# Minibinder design against a Candidatus Brennerbacteria phosphoesterase HXTX domain-containing protein

Target sequence: MDTQRVFLAILIPDTVKQKIGRNVQKEITTCKQAHWIPQKNWHVTVLPPQYWNEDDIRYRMDVLQDRITQQPFSITLSKIELGPNKRNPRMVWVVGEPSVEYDSCVKQVISILRESEVEPERIKQNRENIVHITLARFPAIFSSRMQWTDKIIHETFPVDHIELWHVDLKRTGAEYTQIGNIQFVNDK

Starting binder sequence: MSKEDLYKVVDEISSKAMKYEHSFKNKKELEKFIKKEIAEHRKNYPISESEKREIIREITDAIF

In silico complex, binder last:
Amino acid sequence: MDTQRVFLAILIPDTVKQKIGRNVQKEITTCKQAHWIPQKNWHVTVLPPQYWNEDDIRYRMDVLQDRITQQPFSITLSKIELGPNKRNPRMVWVVGEPSVEYDSCVKQVISILRESEVEPERIKQNRENIVHITLARFPAIFSSRMQWTDKIIHETFPVDHIELWHVDLKRTGAEYTQIGNIQFVNDK
Amino acid sequence: MSKEDLYKVVDEISSKAMKYEHSFKNKKELEKFIKKEIAEHRKNYPISESEKREIIREITDAIF
Repeated sequence: MDTQRVFLAILIPDTVKQKIGRNVQKEITTCKQAHWIPQKNWHVTVLPPQYWNEDDIRYRMDVLQDRITQQPFSITLSKIELGPNKRNPRMVWVVGEPSVEYDSCVKQVISILRESEVEPERIKQNRENIVHITLARFPAIFSSRMQWTDKIIHETFPVDHIELWHVDLKRTGAEYTQIGNIQFVNDK
Repeated sequence: MSKEDLYKVVDEISSKAMKYEHSFKNKKELEKFIKKEIAEHRKNYPISESEKREIIREITDAIF
């Protein structure tokens, strides 16, 4: 069976993406060593990339939808900066305010998937449960060449589901295709 | 080689690698690609073994 590269993500509303895009519009052209992720691909990760075959995808999405108890919540984005740390940055990212609801969502997804597996350690998880959107990557040796000033923002949006995306490799770059979703539960 | 030449080599190889980043299943495949690119650049640059290790690390950390 063929495996697919898939991940679970929270979608960013187009209006929020447009506001982020305007904030980094200049830097897209001036930070030449940065590899910028297309705006259509921006997201908040819930489950990092996994390699699942079609049967596993079907089974795991069914189990997630059956067992998820996460209720809708909001995310607030607060800053665009270099990351993941200030000493040796290698990405441009948007960071959000700490969110107990986002943390609960990530942990719930991991727990449900691992409980249904013979080999739970095959389910990969985020290194850190920080609300963030990766906008660009670059080799760290170019960090001193990045003409970057942190940008303070305040963008709040609702989250009522997560989506499973398939990574499709095209000549023009990665394309993400939605192949499923998990709706959050009201009044549980 | 000079620091500027090192930056140029890293920039050229990383740009190629990031175009195909989803084609590399693991660090070993990426490192194999980077080593091949370094061999090609050695035709024009005196890349030492320590500089080779630095180039591999810088690009691998940015992708993985």

All structures here are predicted, and every binding outcome is computed from them rather than measured.

## V10P/E54L/F64M

Binder V10, in helix 1, rests against target P139, I141 and F142. E54 in helix 3 only grazes target I141, as the terminal F64 does target R127. Predicted affinity is far lower with these swaps, and no reliable binding pose emerges. Proline probably disrupts the helix at a hydrophobic contact, although the other swaps may contribute.

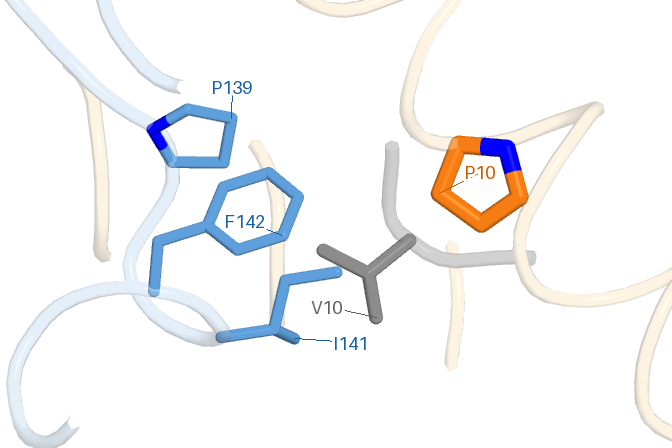
V10P beside target P139, I141 and F142, with the old side chain gray, the new one orange and target residues blue. In every panel, a dashed line is a polar contact in that particular model; only those that persist from model to model count as bonds in the text.

## Y7N/E58K

Y7 in binder helix 1 lies against target I141, F142 and R145. E58 in helix 3 touches target I141 and hydrogen-bonds to the backbone of A140 and I141. The pair is predicted to destabilize the complex severely, leaving the binder's placement uncertain. Asparagine offers little hydrophobic surface, and lysine's side chain cannot accept hydrogen bonds as glutamate's does, so either could be responsible.

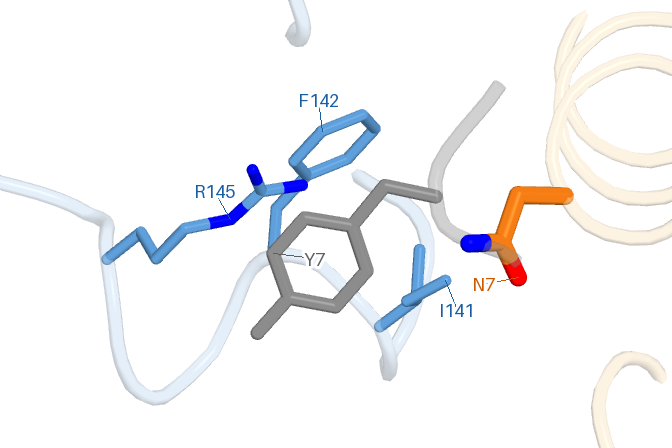
Y7N with target I141, F142 and R145.

## Y7W/D61K

This candidate enlarges the ring facing target I141, F142 and R145, and reverses the charge of helix 3's D61, whose backbone hydrogen-bonds to target R90. It comes out behind the starting design in the prediction. Both positions keep their partners, and binder F64 adds a backbone hydrogen bond to target R127, so the contacts do not explain the decline. Repulsion between the new lysine and R90 is one possibility.

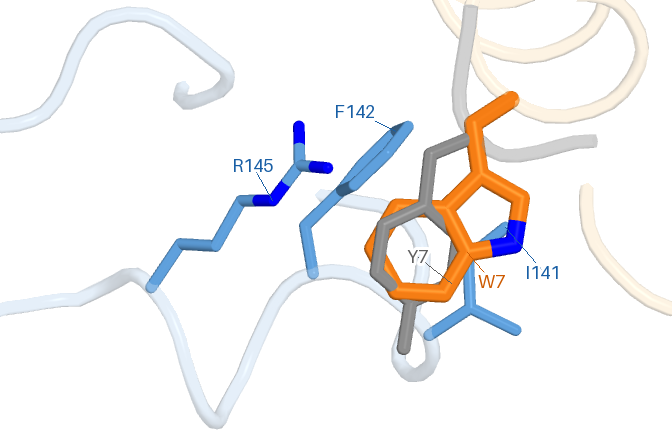
Y7W alongside target I141, F142 and R145.

## S14L/H22F

In binder helix 1, S14 sits against target P139, while H22 hydrogen-bonds to target R5 and touches V167. Replacing both is predicted to impair binding.

L14 additionally reaches target H35 and F138. F22 bonds to R5 through its backbone and nestles among target F7, H43, P49, V167 and Y176. Despite further gains elsewhere, binder V10 loses target F142, and binder M18 loses target F138 and P139. The added bulk may displace more useful packing.

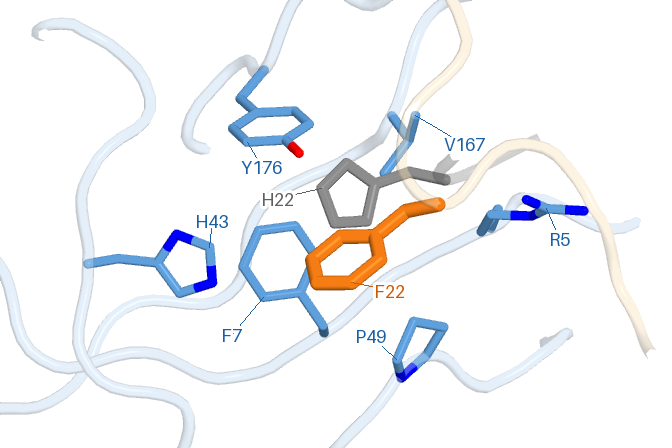
H22F with target R5, F7, H43, P49, V167 and Y176, the old binder overlaid on the new pose.

## H22Y/A62E

Tyrosine replaces the histidine beside target R5 and V167. Glutamate replaces A62 in helix 3, which lightly brushes target R90, R137, F138 and P139. The candidate falls far behind in the prediction and cannot be placed dependably. A long, charged side chain may fit poorly in alanine's space, but its effect cannot be separated from the tyrosine's.

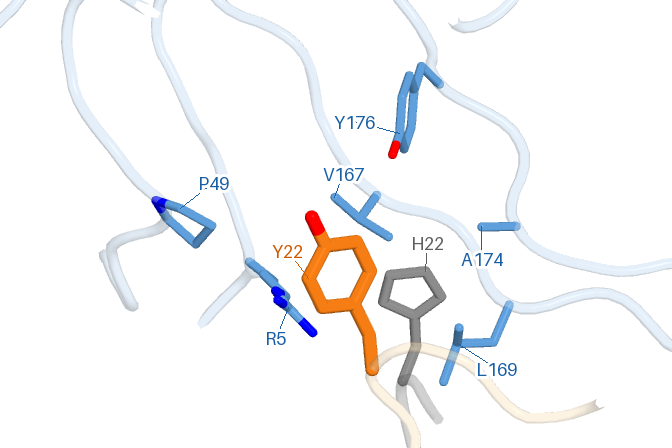
H22Y overlaid on the earlier design's pose, with target R5, P49, V167, L169, A174 and Y176.

## Y7M/M18E

Both swaps lie in helix 1, where Y7 meets target I141, F142 and R145, and M18 covers target H35, F138 and P139. Predicted affinity drops sharply, with no convincing bound arrangement. Methionine keeps position 7 hydrophobic, so the likelier cost is burying glutamate's charge against a largely nonpolar patch.

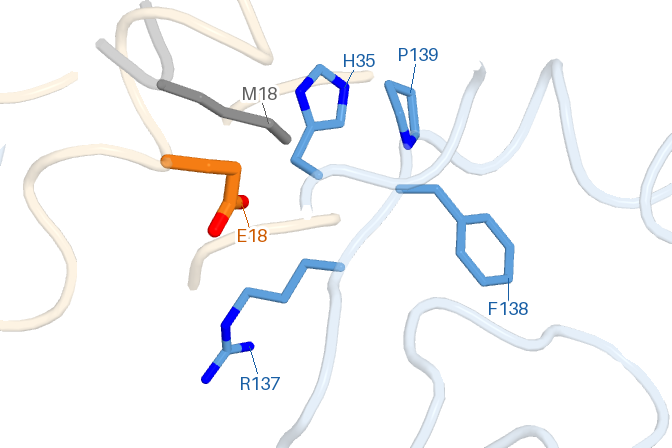
M18E near target H35, R137, F138 and P139.

## D11V/E58R

D11 in binder helix 1 touches target F142, and binder E58 hydrogen-bonds to the backbone of target A140 and I141. These swaps are predicted to impair binding greatly, and the pose becomes unreliable. A140 and I141 begin a helix, where exposed backbone NH groups generally favor an acceptor. Arginine, like lysine, plausibly mismatches that site, though neither is tested alone.

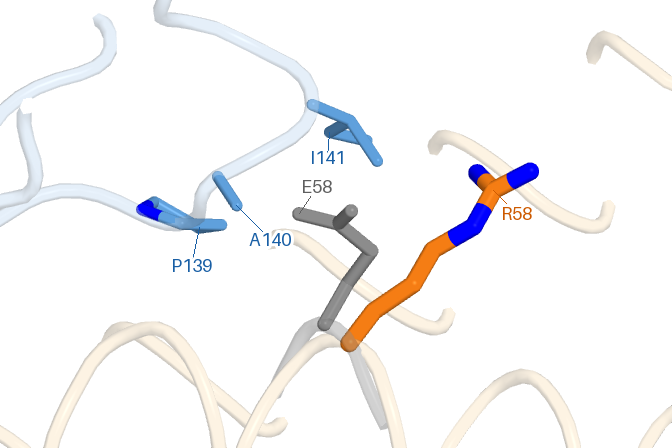
E58R with target P139, A140 and I141.

## Y7L/M18Y

Here an aromatic ring leaves position 7, beside target I141, F142 and R145, and one enters position 18, over target H35, F138 and P139. Predicted affinity is essentially unchanged, so the starting binder remains the best design so far.

L7 keeps I141 and F142 but gives up R145. Y18 adds target R137, and binder H22 gains a hydrogen bond to target H43. Both swaps seem tolerated, although opposing effects could cancel.

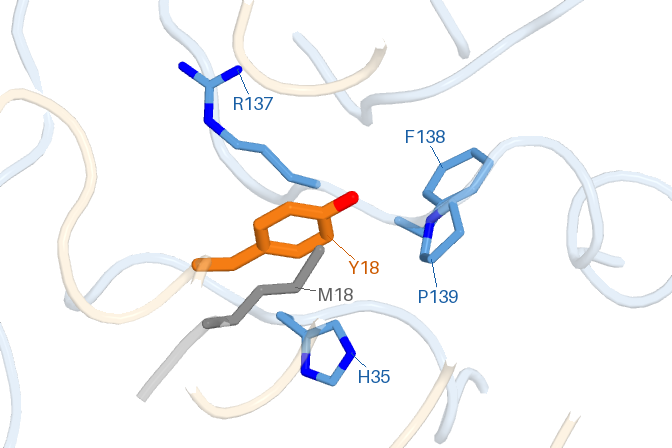
M18Y beside target H35, R137, F138 and P139.

## V10F/S23I

This candidate enlarges V10, which contacts target P139, I141 and F142, and S23, which skims target L169 from the end of helix 1. The complex is predicted to be much less stable, with no trustworthy pose. Phenylalanine may be too large for valine's space. Together with the proline candidate, this suggests that position 10 needs a particular shape as well as hydrophobicity.

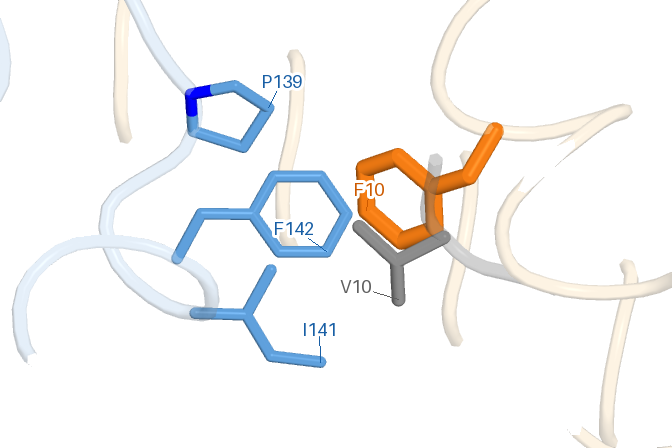
V10F with target P139, I141 and F142.

## M18L/F64I

Binder M18 spans target H35, F138 and P139, whereas binder F64 has only marginal contact with target R127. With branched side chains at both positions, predicted affinity is lower.

The pose shifts: L18 retains only H35, I64 grazes target R5 and R137, and binder A62 settles against P139. Leucine's shorter reach may matter, but the movement makes the cause hard to assign.

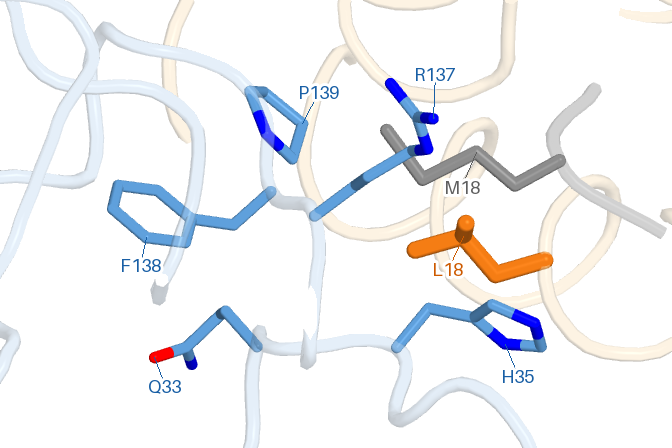
M18L among target Q33, H35, R137, F138 and P139.

## Y7L/D11Y

These positions are a helical turn apart, with Y7 against target I141, F142 and R145, and D11 against F142 alone. The candidate comes out ahead in the prediction and becomes the best design so far.

L7 holds I141 and F142, while Y11 extends across target Q33, H35 and F142. The broad ring probably covers this surface better than aspartate. Since Y7L brings no net gain alongside M18Y, D11Y is the likelier contributor, though it is not isolated.

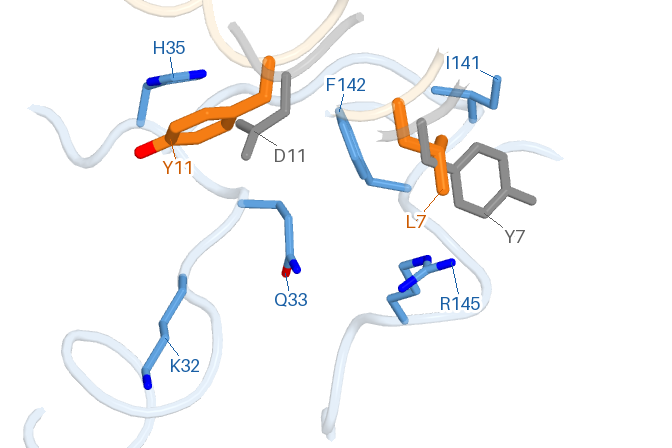
Y7L/D11Y with target K32, Q33, H35, I141, F142 and R145.

## H22D/E58A/I63T

In the updated binder, H22 contacts target F7, P49, V167 and Y176, and its backbone bonds to R5. Binder E58 still engages the backbone of target A140 and I141, and I63 in helix 3 brushes target R137. The swaps are predicted to destabilize the complex.

D22 forms a salt bridge with R137 and T63 a backbone hydrogen bond to it. However, the histidine's packing and glutamate's hydrogen bonds disappear, as does a salt bridge from binder E4 to target R145. Those losses apparently outweigh the gains.

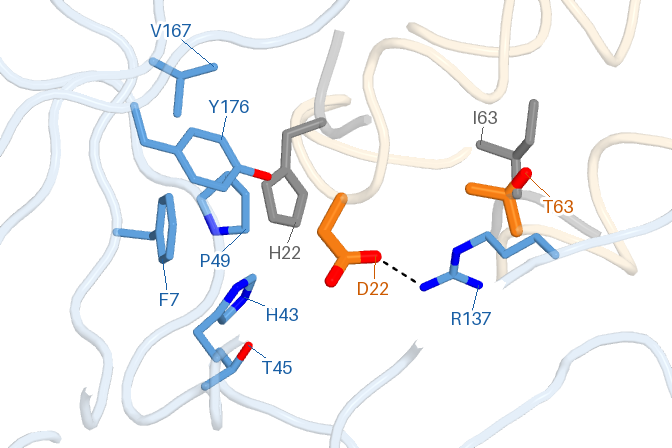
H22D/I63T with target F7, H43, T45, P49, R137, V167 and Y176.

## L7K/M18F

Binder L7 leans on target I141 and F142, and binder M18 now touches target H35, R137, F138 and P139. Predicted affinity is lower than for the best design so far.

Both new side chains keep those partners, but K7 brings a positive charge close to target R145. Repulsion is a plausible cause, although contacts also change elsewhere, including binder V10 parting from F142.

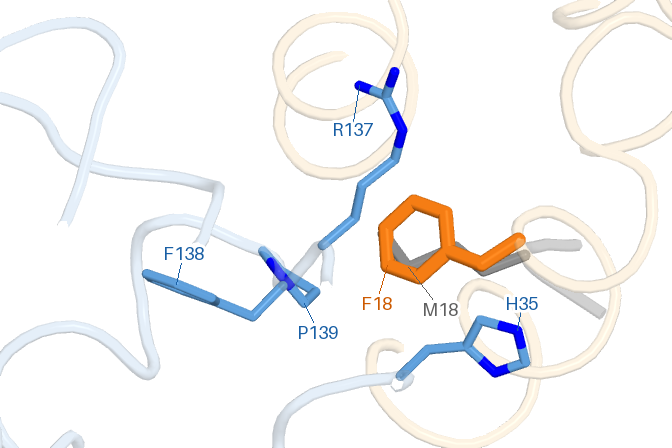
M18F with target H35, R137, F138 and P139.

## M18F/S23Q

The same swap over target H35, R137, F138 and P139 now accompanies one at S23, which touches target L169 and bonds through its backbone to target R5. This pair is predicted to improve binding and is carried forward.

F18 contacts just H35 and R137, and Q23 keeps only L169. Binder L6, L7 and A62 gain packing against target I141, R145 and P139, respectively, while binder Y11 loses H35 and binder K19 loses target R171 and T172. The benefit may lie in how the whole binder seats, and neither swap can claim it alone.

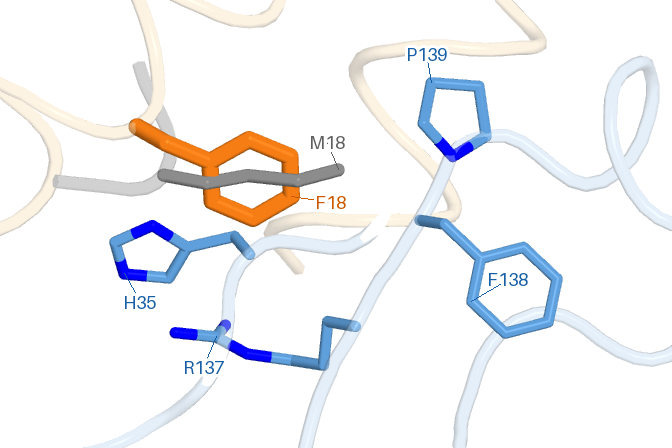
M18F beside target H35, R137, F138 and P139.

## D61S/F64Y

Binder D61 and F64 use their backbones to hydrogen-bond to target R90 and R127, respectively. The candidate comes out behind in the prediction. S61 preserves its bond, but Y64 has no lasting contact, and binder A62 separates from target P139. A looser hold at the binder's C-terminus may account for the difference.

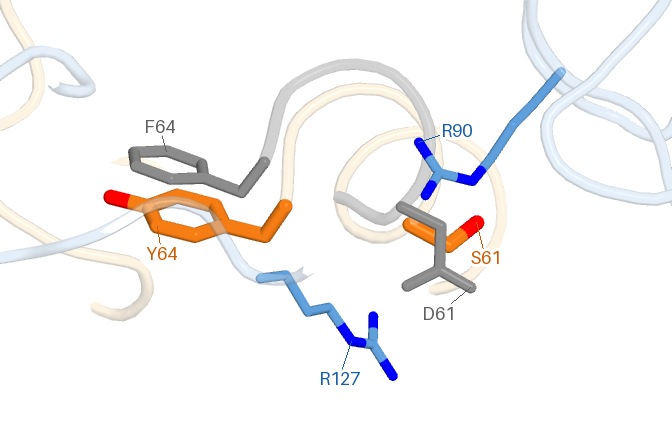
D61S/F64Y with target R90 and R127.

## Y11T/E54D/A62D

Binder Y11 lies against target Q33 and F142, E54 grazes target I141, and A62 rests on target P139. Predicted affinity is far lower, and the bound position is left unresolved. Threonine lacks the ring's reach, and aspartate puts charge at a nonpolar contact. Both candidates with an acid at position 62 fare very poorly, which suggests a mismatch there without proving it.

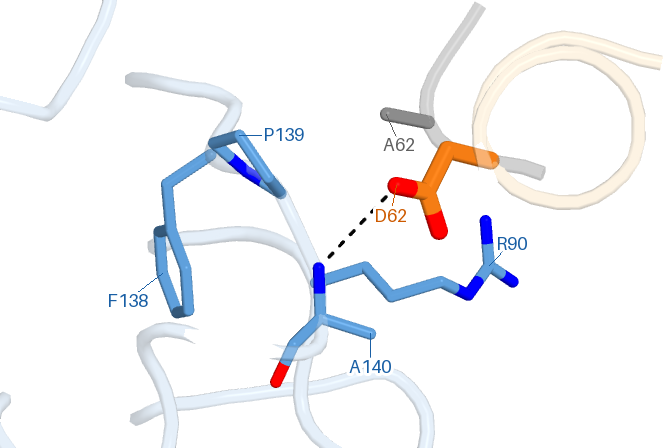
A62D near target R90, F138, P139 and A140.

## S50D/E58Q/I63V

All three swaps are in helix 3. S50 has no persistent target contact, E58 bonds to the backbone of target A140 and I141, and I63 lightly touches target R137. Together they are predicted to stabilize the complex, and all are kept.

Q58 preserves the hydrogen bonds and the packing against I141, suggesting that a neutral acceptor suffices. V63 gains a backbone hydrogen bond to R137, perhaps because a smaller side chain allows a closer approach. D50 finds no steady partner, and the individual contributions remain unknown.

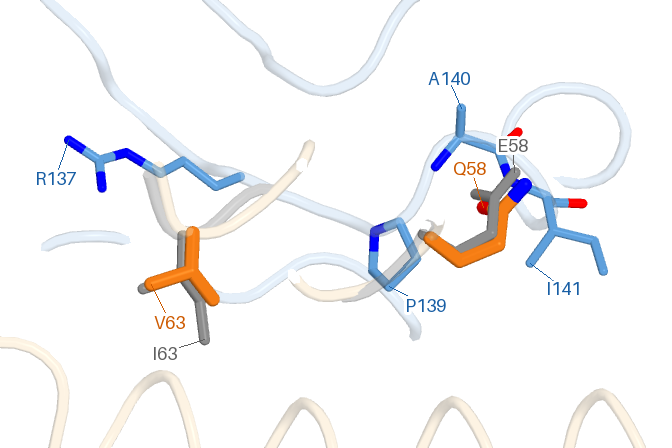
E58Q/I63V with target R137, P139, A140 and I141.

## Y7L/D11Y/M18F/S23Q/S50D/E58Q/I63V

The best design overall carries these seven swaps. Its predicted affinity is far higher than the starting binder's, and its interface is modelled with confidence.

Final binder sequence: MSKEDLLKVVYEISSKAFKYEHQFKNKKELEKFIKKEIAEHRKNYPISEDEKREIIRQITDAVF

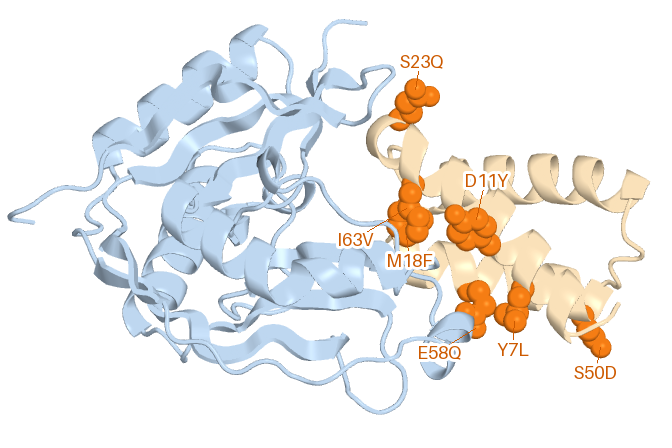
The whole final complex, with the target pale blue, the binder pale orange and side chains that differ from the start as orange spheres.

## What this target wants from a binder

The predictions favor hydrophobic cover over target P139, I141 and F142, supplied by binder L6, L7, V10 and A62, with the small S14 alongside. They also favor aromatic rings at binder position 11, against target Q33 and F142, and accommodate one at 18, against target H35 and R137.

Among polar contacts, they favor glutamate or glutamine at binder position 58, bonding to the backbone of target A140 and I141, and histidine at 22, beside target R5 and V167. Binder E4 and E21 form salt bridges with target R145 and R137. Backbone hydrogen bonds tie binder positions 22 and 24 to target Y51, and 61, 63 and 64 to target R90, R137 and R127.

Because swaps always come in groups, the warnings are inferences. The predictions disfavor proline or a bulky ring at binder position 10, acids at 18, 22 or 62, and positive charge at 7 or 58. They also discourage adding contacts at the expense of the existing fit around target P139, I141 and F142.